# A Nanobody Against a Feather Star Fatty Acid-Binding Protein-Like Target

The starting design is a 117-residue nanobody that sets its three CDR loops against a fatty acid-binding protein-like target from Comatulida. The structures and outcomes described here come from computer prediction, not laboratory measurement.

Target sequence: MAKVNLSGRYVLDKSENFEAFLKALNVGIIHRKMAGKVTPTVEIEQNGDTIVIKTSTTLKNQHQKFKIGEEFMSNITWGERDSRVRAYWEGERLVISPVEDDEDLPTITREIIDGKLVLTQQIRNVVAKRYFVSC

Starting nanobody: DVQLVESGGGVVQPGGSLRLSCVASGYTFFIHVRGWYRQAPGKEREKVAHIYSNGNTYYADSAKGRFTISRDESKNTVYLQMNSLRPEDTAAYYCRAREIILYGDYWGQGTLVTVSS

This is the structural model for those sequences.
Amino acid sequence: MAKVNLSGRYVLDKSENFEAFLKALNVGIIHRKMAGKVTPTVEIEQNGDTIVIKTSTTLKNQHQKFKIGEEFMSNITWGERDSRVRAYWEGERLVISPVEDDEDLPTITREIIDGKLVLTQQIRNVVAKRYFVSC
Amino acid sequence: DVQLVESGGGVVQPGGSLRLSCVASGYTFFIHVRGWYRQAPGKEREKVAHIYSNGNTYYADSAKGRFTISRDESKNTVYLQMNSLRPEDTAAYYCRAREIILYGDYWGQGTLVTVSS
């Protein structure tokens, strides 16, 4: 049961600790610096338990569709492999986490805080936040 | 786009060695990880080894101590040195490359390795 509607169009405003998260995923320094300069736009369409997230940059568009509670494949490791994940609500936070209990796989959350879409990415003790504003 | 071409497969006796090569061409700037997978007839494709853009490596248990992944950035090439080969290493070997940011996922055509006495 959804506690919040994340639907909307958002553009990246700022990031915190994102390069450290990428480093924890074994991303080299050149790629970490490049990734930090990309400014994606995110469009979320939430219809009941079905969620579509479209991510657009000047370089590439990406699309994922999933249903709360059902397993799906997602690239939560930013290029190493697709992982089996499941989405669920923790209060007003949408959580996408790996099905397997593996400390080397990250967990992703999305929530609205002060009108901004906040994406949190965590692997072990490394936590990154990316703040998107409505556009 | 990125294209991957493998070479170096062949027939070898048990205990022998082979070196596989995977040459990448096209726009490779965003490639973050390159690796090797294999698939024996009737089996699922399995990871063998990979190397990250920071130089860190990973090996499946079946490959540890016998196989070494390496790269030559000047040639856009990743290698798999396979030593102490066994009949169970017989498979088609595939190169894979994945992109950060663009999320590209590229596979080569495969090269056949046969280990038989």

Numbering runs sequentially along each chain rather than following an antibody scheme. CDR1 lies against the target's helical His31 and Met34, and CDR2 hydrogen-bonds to the target's Asn26. CDR3 stretches from the helices to the target's Leu59, Lys60 and Trp78, while the binder's Lys47 and Arg98 form salt bridges with the target's Glu80 and Asp82.

## CDR1, CDR3 and the target's helices

Introduce His32Tyr in CDR1 and what you get is a predicted improvement in binding. Histidine rests on the target's Asn26 and Val27, whereas tyrosine lies against Val27 and His31. The larger ring may cover this partly nonpolar patch better, although the whole pose also moves, bringing the binder's Lys47 and Tyr52 to the target's Asp102 and Asp104. The change is kept.

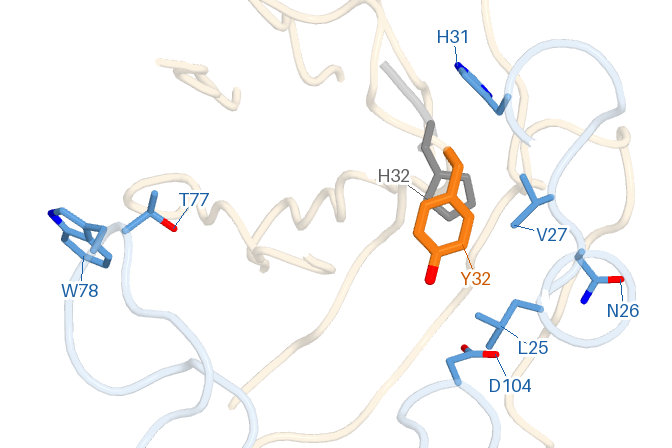
His32Tyr near the target's Asn26, Val27 and His31, with the old side chain gray, the new one orange and target residues blue. The close-ups each come from a single predicted structure, whose polar contacts are dashed; some don't hold up in repeat predictions, and the text doesn't count them.

If you make Ile100Phe in CDR3, predicted binding stays put. Isoleucine touches the target's Leu22 and Val27; phenylalanine keeps Val27 but trades Leu22 for His31 and Ala35. One hydrophobic fit seems as good as the other, and isoleucine stays.

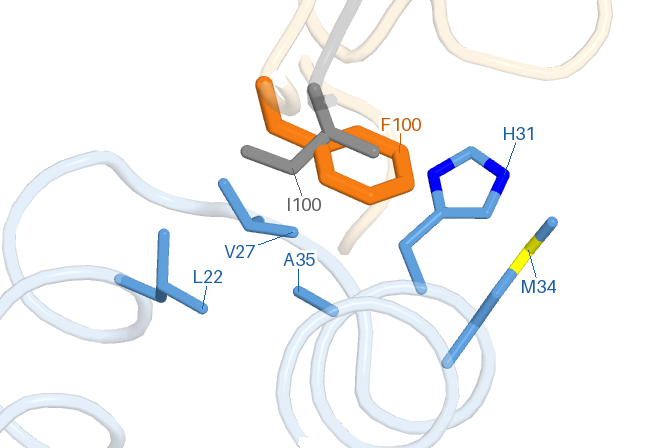
Ile100Phe among the target's Leu22, Val27, His31 and Ala35.

As far as predicted binding goes, the combination of Phe30Leu, Asn56Asp and Asp105Ser is beneficial. In CDR3, Asp105 sits close to the like charge of the target's Asp82, while the neutral serine settles against that residue and forms a backbone hydrogen bond with it. The binder's Leu30 adds the target's Lys60 to its contacts with Met34 and Leu59, and its Asp56 gives up a hydrogen bond to the target's Asn26. Relief of repulsion is a plausible cause, but no change is tested alone. All three carry forward.

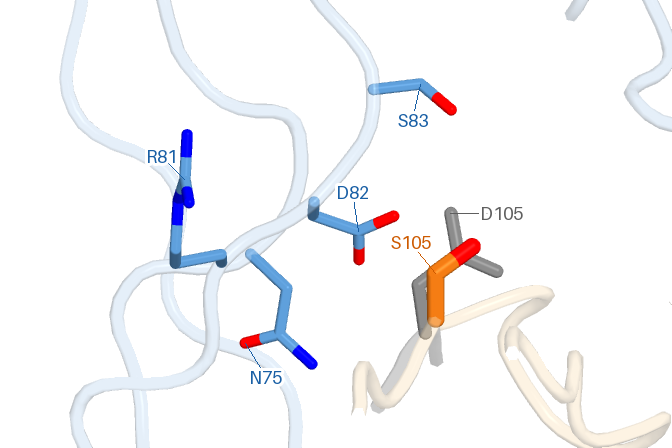
Asp105Ser beside the target's Arg81, Asp82 and Ser83.

Introduce Phe29Leu in CDR1 and the prediction is a decline in binding. Both residues make a backbone hydrogen bond to the target's His31 and touch Met34, but only phenylalanine also reaches Leu59. The smaller side chain probably covers too little hydrophobic surface, and Phe29 remains.

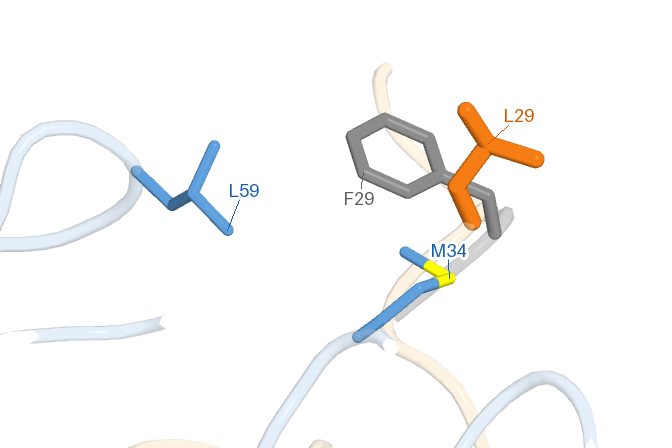
Phe29Leu with the target's Met34 and Leu59.

## The loops around the helical patch

If you make Ile31His, Asp56Gln, Tyr103Met and Gly104Lys together, predicted binding goes down sharply. In the best design so far, CDR3's Tyr103 lies on the target's Leu105 and Pro106 and hydrogen-bonds to Gln121, a bond methionine is poorly suited to make. The other positions offer only a backbone bond or glancing contact. The variant has no reliable pose, so the cause stays uncertain, and the set is dropped.

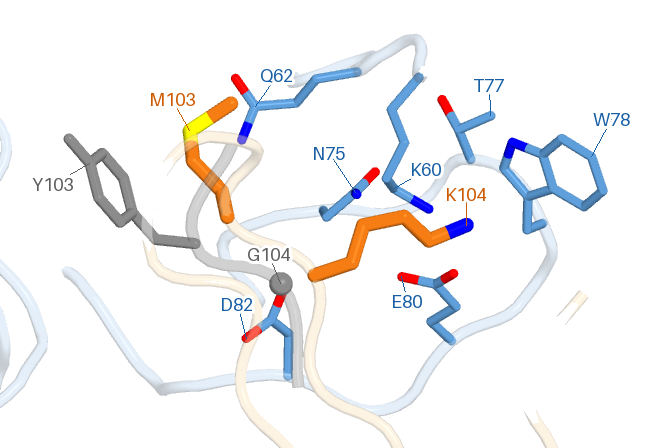
Tyr103Met and Gly104Lys laid onto the earlier pose, near the target's Lys60, Trp78 and Asp82.

For binding, the set Tyr52Asn, Ser53Tyr, Glu99Gly and Ile100Val is predicted to be strongly detrimental. It removes the CDR2 ring resting on the target's Asn26, puts bulk where serine bonds to the target's Gly28 backbone, and trims CDR3 side chains touching the target's Lys60 and helices. Any of these could matter, since no dependable placement emerges. None is retained.

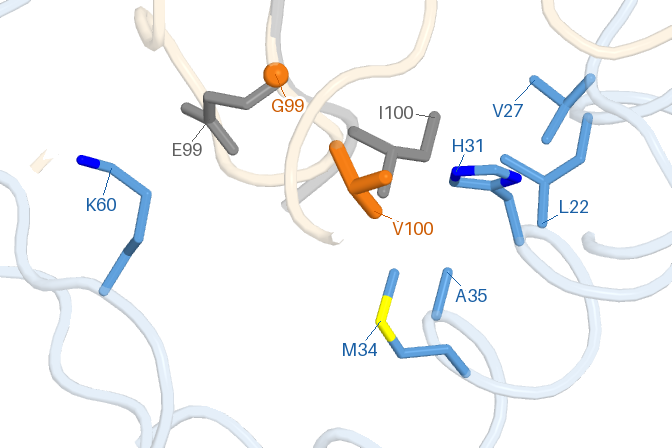
Ile100Val and Glu99Gly overlaid on the earlier pose, with the target's Leu22, Val27, Ala35 and Lys60.

Introduce Phe29Trp, Arg98Lys and Tyr106Arg and you get a large predicted decline. Tryptophan preserves the contacts of Phe29. In CDR3, however, Arg98 forms salt bridges with the target's Asp102 and Asp104, whereas lysine, in a shifted pose, only bonds to the target's Thr77 backbone. Tyr106 hydrogen-bonds to the target's Lys60, and its replacement puts a positive charge beside that lysine. Poorer charge matching is a likely contributor, and the set is discarded.

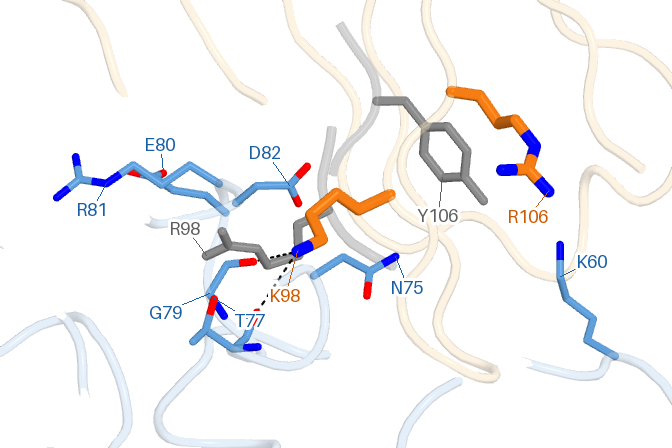
Arg98Lys and Tyr106Arg near the target's Lys60, Thr77, Glu80 and Asp82.

If you make Tyr32Asn, Ile101Leu and Ser105Asp, predicted binding falls steeply. These remove the ring on the target's Val27, reshape the side chain against its Val38, Leu59 and Lys60, and restore an acid near its Asp82. Lost packing and renewed repulsion are both possible, but there is no trustworthy pose to check. The best design so far stands.

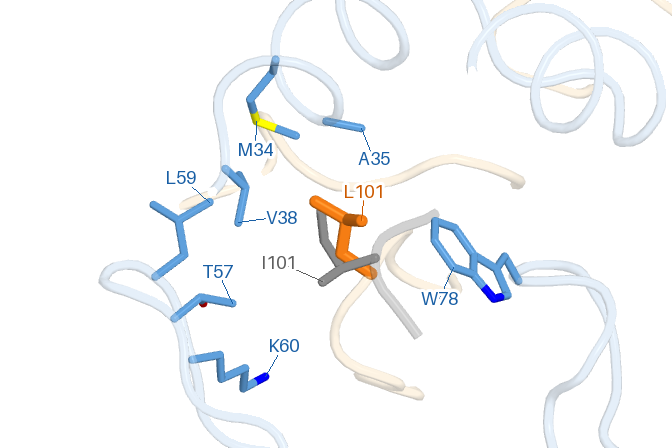
Ile101Leu among the target's Val38, Thr57, Leu59 and Lys60.

As far as predicted binding goes, Ile100Phe, tried again on the current background, is neutral. The ring leaves the target's Leu22, keeps Val27 and Ala35, and gains His31 and Met34, while CDR1 loses some contacts. The patch again appears to accept either hydrophobic shape, and the change is not adopted at this step.

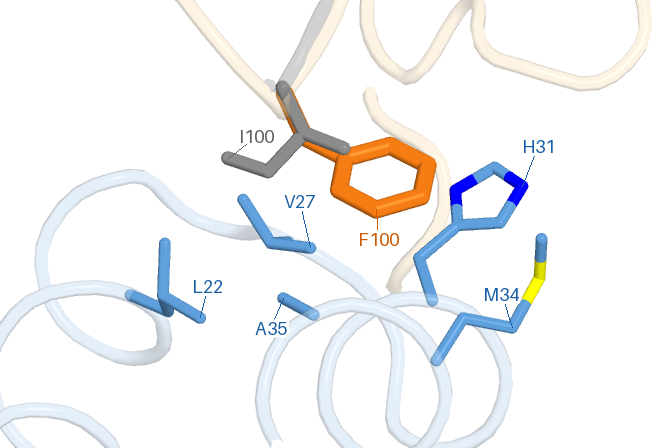
Ile100Phe with the target's Val27, His31, Met34 and Ala35.

## CDR2, CDR3 and the target's strands and loops

Introduce Tyr52Phe, Tyr58Val and Tyr106Asn and the result is a large decline in predicted binding. Beforehand, the binder's Tyr52 rests on the target's Asn26, its Tyr58 only grazes the target's Glu103, and its Tyr106 engages the target's Lys60 and Glu80. Without a credible new pose, the loss cannot be assigned to any one tyrosine. All three stay.

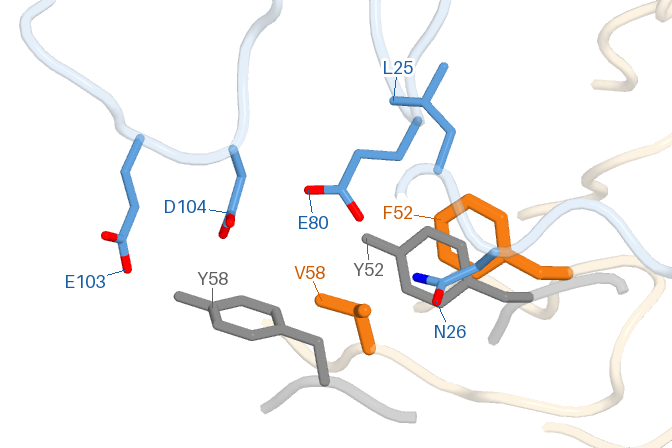
Tyr52Phe and Tyr58Val near the target's Asn26, Glu80 and Glu103.

If you make Asn54Thr, Ile100Phe, Tyr103His and Gly104Asn, predicted binding goes up. The pose shifts, and in CDR2 Thr54 gives up asparagine's hydrogen bonds to the target's Asn26. In CDR3, Phe100 covers the target's His31, Met34 and Ala35. His103 leaves the tyrosine's site around the target's Pro106 to lie on Trp78, with a backbone bond to Asn75. Where glycine made little contact, Asn104 hydrogen-bonds to the target's Gln62 and Asn61 backbone. Since Ile100Phe alone is neutral, the gain probably depends on the other changes or on the combination. All four are kept.

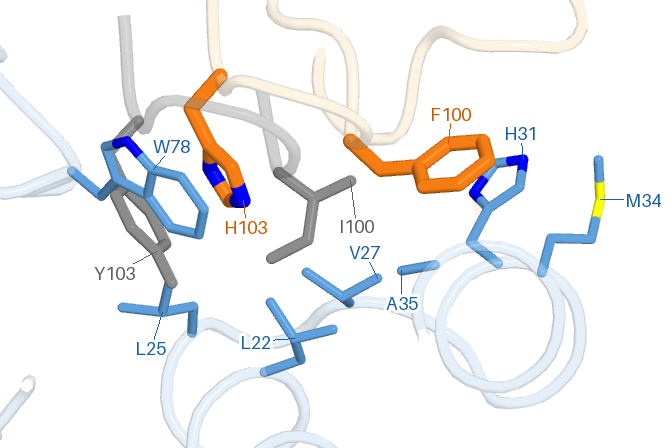
Tyr103His and Ile100Phe with the target's His31, Met34, Ala35 and Trp78.

For binding, Tyr58Asn in CDR2 is predicted to be beneficial. Tyrosine has no consistent contact here, asparagine merely brushes the target's Glu80, and the binder's Tyr52 loses a hydrogen bond to the target's Asn26. The contacts do not explain the gain. The change carries forward.

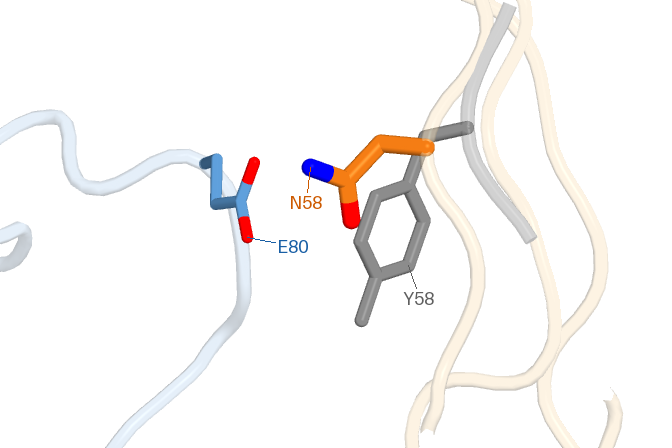
Tyr58Asn near the target's Glu80.

Introduce Phe29Asp, Tyr32Asn, Leu102Phe and His103Gly and you get a steep predicted decline. In CDR1, Asp29 loses the packing against the target's Met34, although Asn32 still touches the target's Val27 and adds a bond to its Asn26 backbone. In CDR3, Phe102 lacks leucine's contact with the target's Thr57 and its backbone bonds to Gln62 and Trp78. Gly103 hardly reaches the target's Asn75 or Trp78. Both loops seem to loosen, and the set is dropped.

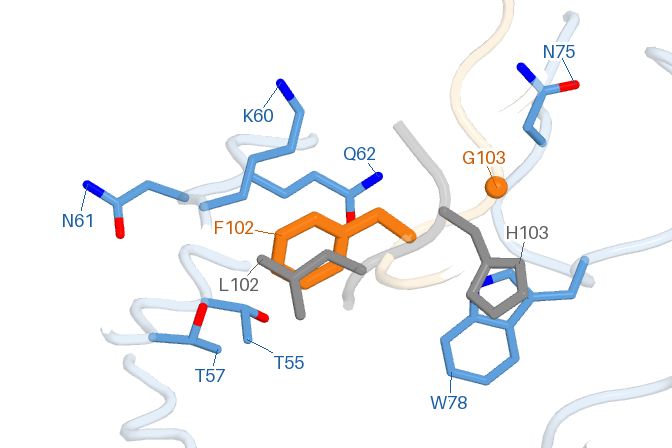
Leu102Phe and His103Gly beside the target's Thr57, Gln62, Asn75 and Trp78.

If you make Tyr52Glu in CDR2, predicted binding drops sharply. Tyrosine lies on the target's Asn26 and hydrogen-bonds to its Glu80. Glutamate removes the ring and would bring acid close to acid, which may be why no convincing pose is found. Tyr52 remains.

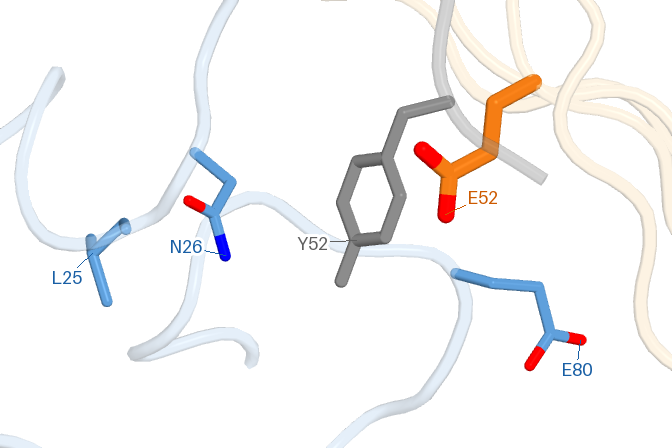
Tyr52Glu near the target's Leu25, Asn26 and Glu80.

As far as predicted binding goes, Leu102His in CDR3 is strongly detrimental. Leucine nestles among the target's Thr55, Thr57, Lys60, Asn61 and Gln62, with its backbone bonded to Gln62 and Trp78. The histidine variant cannot be placed reliably. Together with the earlier phenylalanine variant, this suggests that a flat ring fits the site less well than a branched aliphatic chain. Leu102 stays.

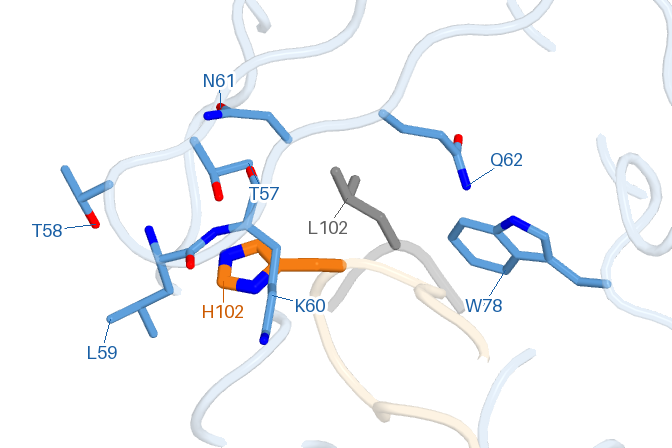
Leu102His laid onto the earlier pose, among the target's Thr57, Lys60, Gln62 and Trp78.

Introduce Leu30Met, Tyr52Phe and Arg98Asn and the prediction is a large decline in binding. The pose shifts, and the binder's residue 30 moves from the target's Lys60 to Leu59. Phe52 still touches the target's Asn26 but has no hydroxyl for Glu80. Asn98 keeps arginine's bond to the target's Gly79 backbone but loses the salt bridge to Asp82. Weaker pairing with this acidic loop may be responsible, and the set is not kept.

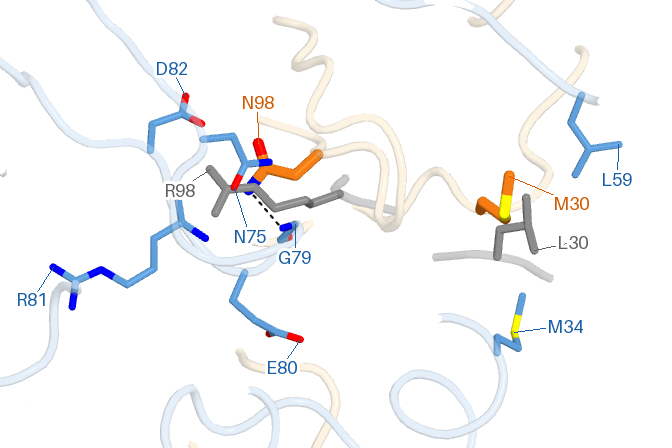
Arg98Asn and Leu30Met with the target's Leu59, Gly79, Glu80 and Asp82.

## The interface as a whole

The best design overall is the one reached with Tyr58Asn. It also carries Phe30Leu, His32Tyr, Asn54Thr, Asn56Asp, Ile100Phe, Tyr103His, Gly104Asn and Asp105Ser. It is predicted to bind far better than the starting design, and its interface is modelled with confidence.

Final nanobody: DVQLVESGGGVVQPGGSLRLSCVASGYTFLIYVRGWYRQAPGKEREKVAHIYSTGDTNYADSAKGRFTISRDESKNTVYLQMNSLRPEDTAAYYCRAREFILHNSYWGQGTLVTVSS

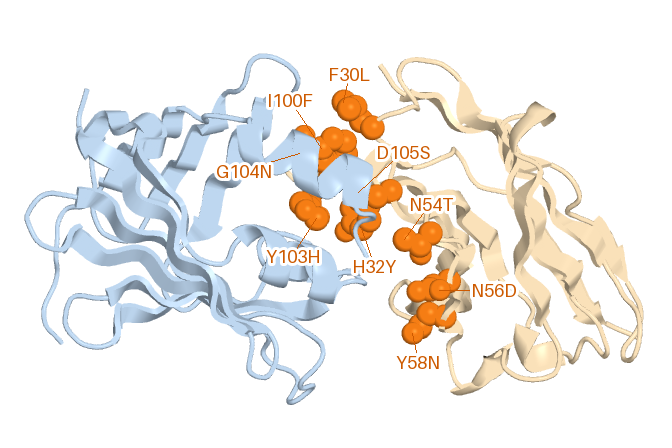
The final complex, with the target pale blue, the binder pale orange and side chains that differ from the start as orange spheres.

Over the target's Val27, His31 and Met34, the predictions favor hydrophobic cover from the binder's Phe29, Tyr32 and either isoleucine or phenylalanine at 100. Along the target's stretch from Thr55 to Gln62, they favor aliphatic Ile101 and Leu102. Polar His103 and Asn104 complete CDR3's fit at the target's Trp78 and Gln62, although their support comes only from combined changes.

At the target's acidic Glu80 and Asp82, the favored binder residues are positive or donate hydrogen bonds: Lys47, Tyr52 and Arg98. The clearest changes to avoid are leucine at 29, glutamate at 52 and histidine at 102, each predicted to weaken binding on its own. The combined changes add more tentative warnings against replacing Arg98, placing an acid at 105, or setting a positive charge beside the target's Lys60.